Nanobody variants against an Arthrobacter DUF559 domain-containing protein

The binder covers a largely helical surface, edged by loops and a strand, on a DUF559 domain-containing protein from Arthrobacter. Every structure and binding effect described here is a computed prediction, not a measurement.

Target sequence: MRLILARTKLGEPVLNHVIRNSWGQPAVWPDAAYPEHRLALQYDGGHHSDPVQAARDRKRQEVTERLGWTELRIFKDDLDGDKPFVVEKVRATLQGLLRRQASGTWGSAP

Starting nanobody: EVQLVESGGGVVQPGGSLRLSCVASRIIVSLIIMAWYRQTPGNQRDWLATINPDGTTTYADSVKGRFTVSRDNAKNTVYLQMNSLRPEDTALYYCRDVNNNYWGQGTLVTVSS

Residues are numbered sequentially along each chain, without an antibody numbering scheme. Each variant changes the nanobody and is made from, and compared with, the best design so far.

What does R96H do in CDR3, where arginine forms a salt bridge with the target's D78 and lies near the like-charged K89? The change is predicted to weaken binding greatly, and the variant has no reliable pose. Histidine is shorter and mostly uncharged, so it probably cannot maintain the salt bridge.

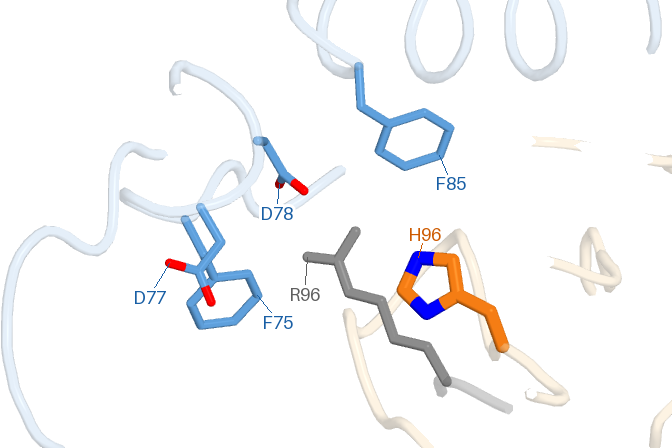
R96H near target F75, D77, D78 and F85, with the old side chain gray, the new one orange and target residues blue. The close-ups each come from a single predicted structure, whose polar contacts are dashed; the text counts only contacts that most of the models share.

How does N101I fare, replacing a CDR3 asparagine that lies against the target's F75 and D77 and hydrogen-bonds to D77? Predicted binding weakens, and the complex cannot be modelled with confidence. Isoleucine's side chain cannot donate a hydrogen bond, which likely makes it a poor neighbor for the aspartate.

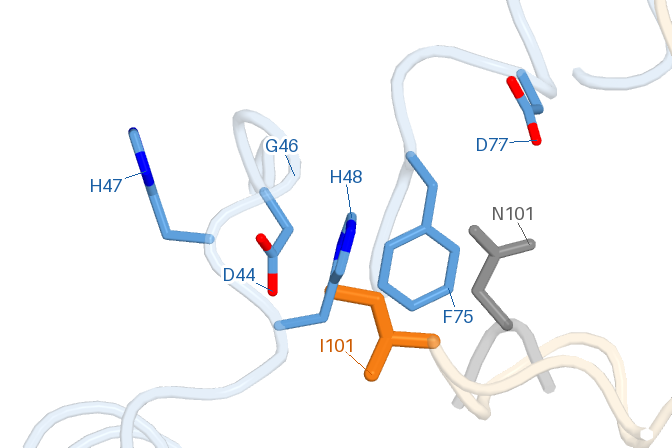
N101I with target H48, F75 and D77.

What about R96Y, which puts an aromatic ring in place of the arginine paired with the target's D78? It is predicted to weaken binding sharply, leaving no dependable pose. Tyrosine offers a hydroxyl but no positive charge, so the lost salt bridge is again the likely cause.

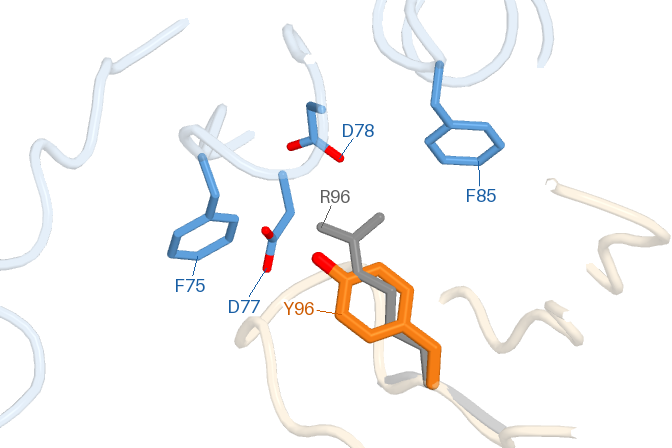
R96Y overlaid on the earlier design's pose, with target F75, D77, D78 and F85.

In CDR2, T58 hydrogen-bonds to the target's E88, so what follows from T58Y? The variant is predicted to bind more weakly, and its placement is uncertain. Tyrosine keeps a hydroxyl but holds it much farther from the backbone, probably too far out for the same bond.

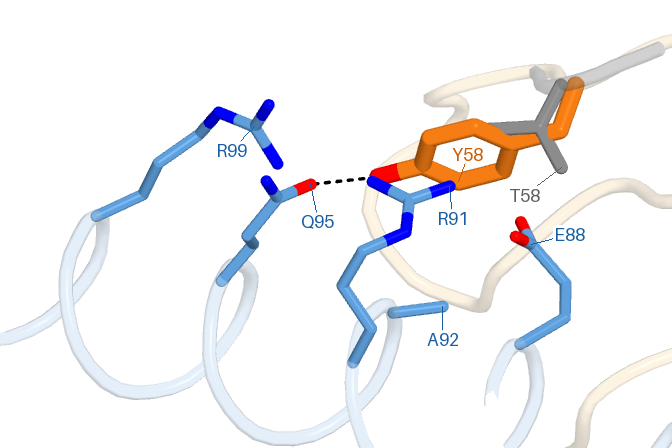
T58Y with target E88, R91, A92 and Q95.

What is the effect of N100R, at a CDR3 position that only grazes the target's H48, R73 and F75? Predicted binding stays about the same. Arginine merely brushes F75, suggesting that this side chain contributes little. The starting nanobody remains the best design so far.

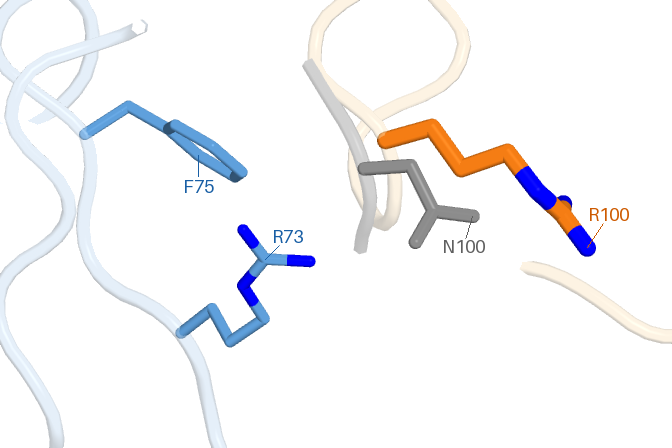
N100R with target R73 and F75.

What happens with D54S, which removes a CDR2 aspartate's salt bridge to the target's R99? The change is predicted to strengthen binding and is carried forward. Serine rests against R99, and other binder residues gain contacts: I33 with A92, T56 with Q95, and N52 through a hydrogen bond to the backbone of A92. A small neutral residue may let the loop settle closer to the helix, outweighing the lost charge pair.

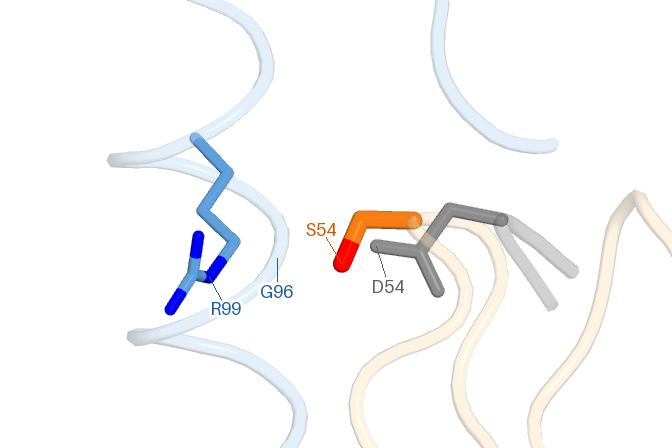
D54S with target G96 and R99.

The binder's T58 now hydrogen-bonds to the target's E88 and R91 and leans on E88, so how does T58S compare? There is little difference in predicted binding, and threonine stays. Serine keeps both hydrogen bonds but loses the packing. Taken with the tyrosine result, this suggests that a hydroxyl close to the backbone matters more than threonine's methyl group.

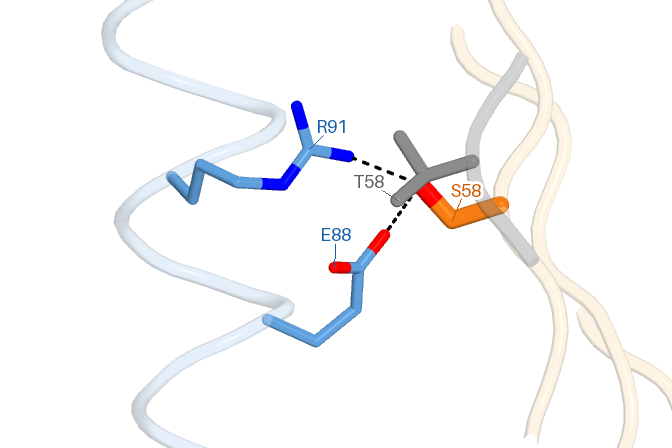
T58S with target E88 and R91.

What does N100H do, where the asparagine makes only glancing contact with the target's R73 and F75? It leaves predicted binding essentially unchanged and is not kept. Histidine just skims H48 and F75, as might be expected at the rim of an interface.

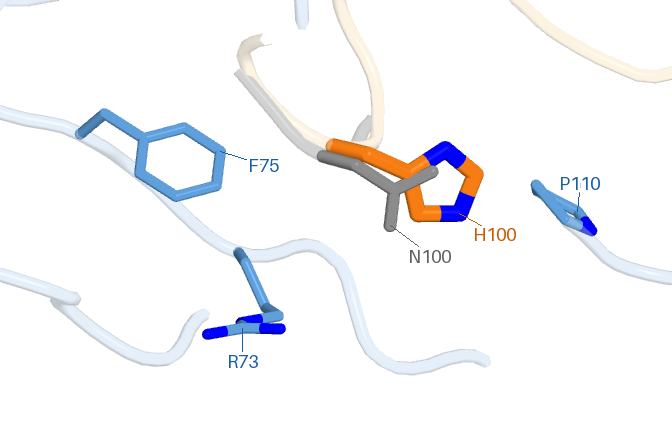
N100H with target R73, F75 and P110.

And V98K, replacing a CDR3 valine that nestles against the target's F85 and K89 and forms a backbone hydrogen bond with K89? A large loss of binding is predicted, with no trustworthy pose. Lysine probably disrupts a compact hydrophobic contact while bringing another positive charge close to K89.

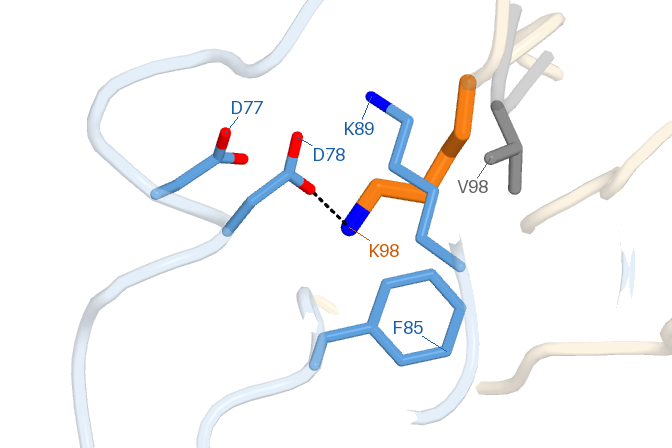
V98K with target D77, D78, F85 and K89.

What comes of T50P, at a CDR2 threonine in faint contact with the target's F85, E88 and A92? Proline is predicted to strengthen binding, and it joins D54S in the best design so far. It packs against F85, and the binder's W47 gains a hydrogen bond to the backbone of K83, although T56 loses its contact with Q95 and T58 its contacts with E88. The nonpolar ring likely suits the phenylalanine better than threonine does.

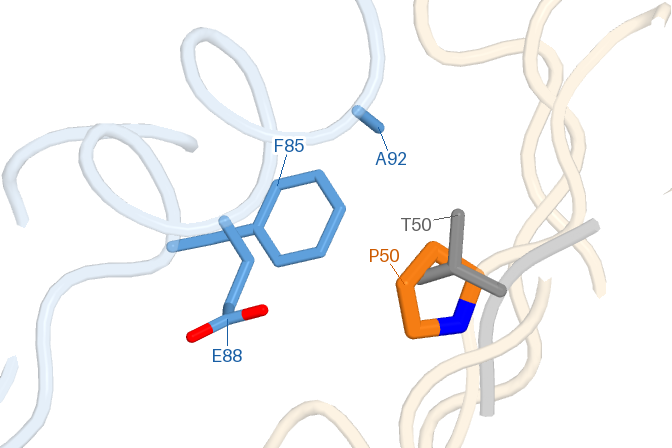
T50P with target F85, E88 and A92.

At this point T56 in CDR2 hydrogen-bonds to the target's R99, so what does T56H bring? Predicted binding strengthens, and the change is kept. Histidine gives up that bond and lies against Q95. The binder's N52 and S54 both gain hydrogen bonds to Q95, and framework R45 recovers a salt bridge with the target's D77 that the starting design had. The ring may help hold the glutamine where the loop's polar groups can reach it.

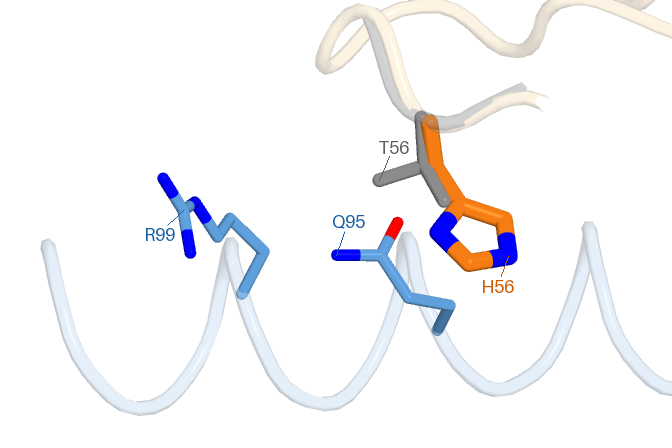
T56H with target Q95 and R99.

With CDR2 remodelled and the binder's N100 just brushing the target's H48 and F75, how does N100H behave? Binding is predicted to be much the same, so asparagine stays. Histidine makes only marginal contact with F75, again suggesting a peripheral position.

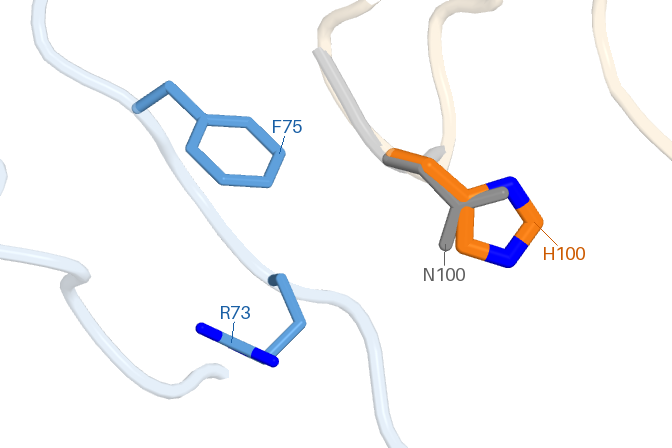
N100H with target R73 and F75.

What does N101K do in place of the asparagine that touches the target's F75 and D77 and hydrogen-bonds to D77? It is predicted to weaken binding severely. Lysine lies against H48 and F75 and does not pair with D77, despite their opposite charges. The binder's Y37 gains contact with F85, while Q44 loses a hydrogen bond to the backbone of G81. Considering isoleucine too, the site seems to need a short polar side chain that can bond to D77.

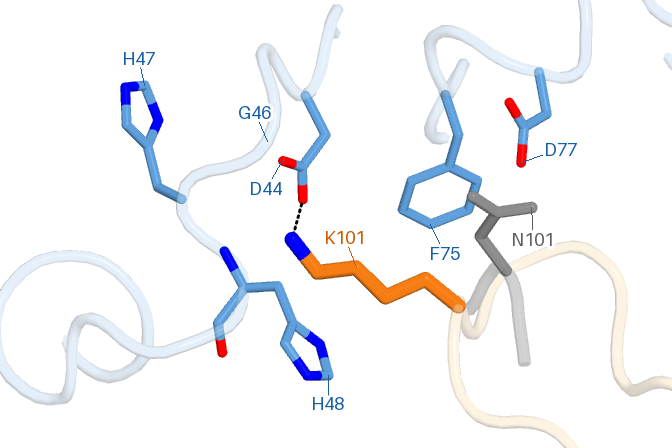
N101K with target H48, F75 and D77.

What about M34L, at a CDR1 methionine with no persistent target contact? The prediction shows no appreciable change in binding, and methionine is retained. Leucine also stays clear of the target, though the binder's neighboring A35 now touches F85. This side chain probably faces the nanobody's core, where a similar hydrophobic residue can serve.

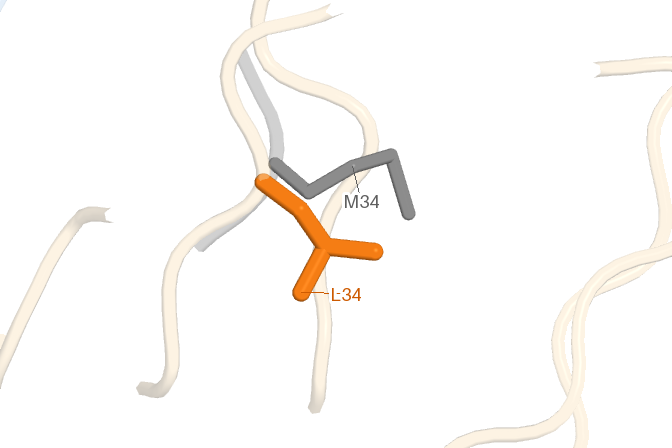
M34L, with no target residue near enough to be drawn.

How does R96L fare, exchanging the arginine that pairs with the target's D78 near K89 for a nonpolar residue? Predicted binding falls steeply, and no convincing pose emerges. Histidine, tyrosine and leucine differ in shape and polarity, but all lack arginine's full positive charge. The salt bridge therefore appears to be worth more than any relief from repulsion by K89.

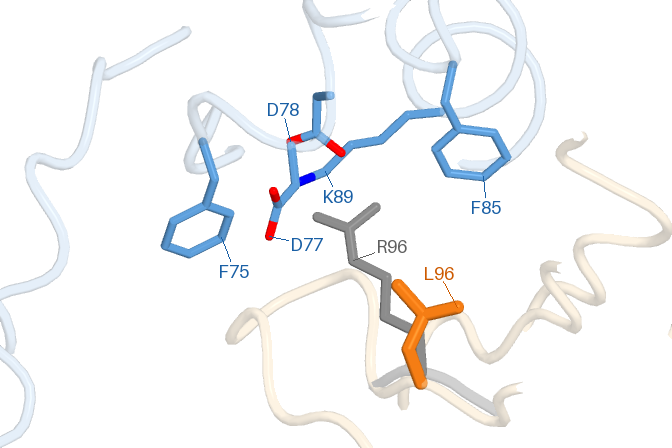
R96L overlaid on the earlier design's pose, with target D77, D78, F85 and K89.

What happens with I33P, where the CDR1 isoleucine sits against the target's A92? The variant is predicted to bind far more weakly. Proline makes no lasting target contact, the binder's N52 loses its hydrogen bonds to A92 and Q95, and W47 loses contact with E88. New contacts from the binder's Q44 to D80 and P50 to E88 do not compensate. Proline may be too short to reach A92, and it may also distort the local backbone.

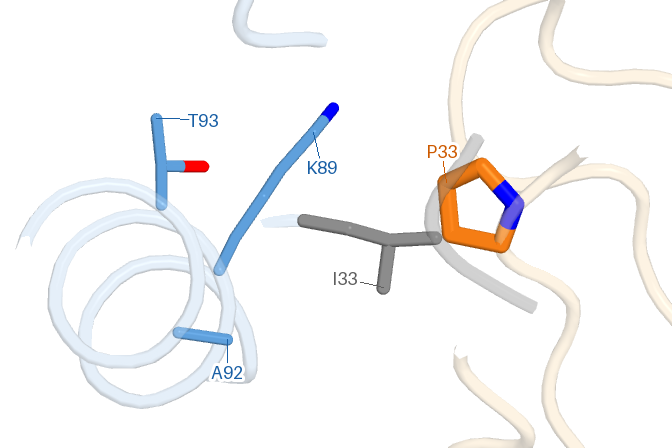
I33P with target K89, A92 and T93.

The best design overall is T50P+D54S+T56H, with all three changes in CDR2. It is predicted to bind far more strongly than the starting nanobody, and its interface is modelled with confidence.

Final nanobody: EVQLVESGGGVVQPGGSLRLSCVASRIIVSLIIMAWYRQTPGNQRDWLAPINPSGHTTYADSVKGRFTVSRDNAKNTVYLQMNSLRPEDTALYYCRDVNNNYWGQGTLVTVSS

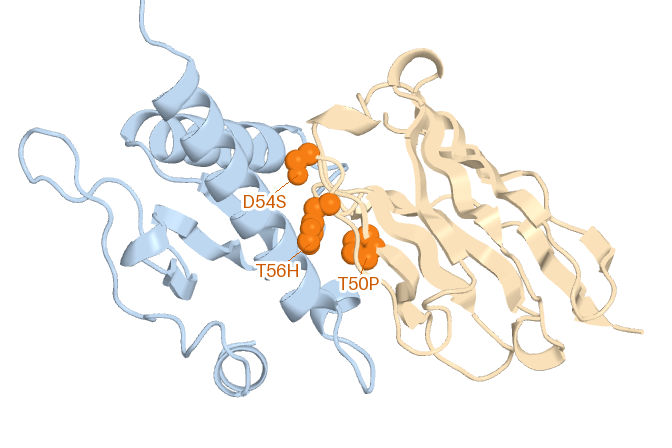
The final complex, with the target pale blue, the binder pale orange and side chains that differ from the start as orange spheres.

At the target's acidic D77 and D78, the predictions favor precisely placed partners: arginine at binder position 96 for D78, and asparagine at 101 for D77. Framework R45 and W103 also bond to D77, though neither is varied here. Around the target's F85 and A92, they favor nonpolar side chains, namely the binder's V98, P50 and I33, alongside the untested W47.

Along the rest of the helix, the predictions favor a small hydroxyl residue at binder position 58 for the target's E88, and N52, S54 and H56 gathered around Q95, with neutral serine preferred to aspartate beside R99. Binder positions 34 and 100 tolerate the replacements tried without gaining from them. The changes to avoid are removing the charge at 96, lysine at 98, isoleucine or lysine at 101, tyrosine at 58 and proline at 33.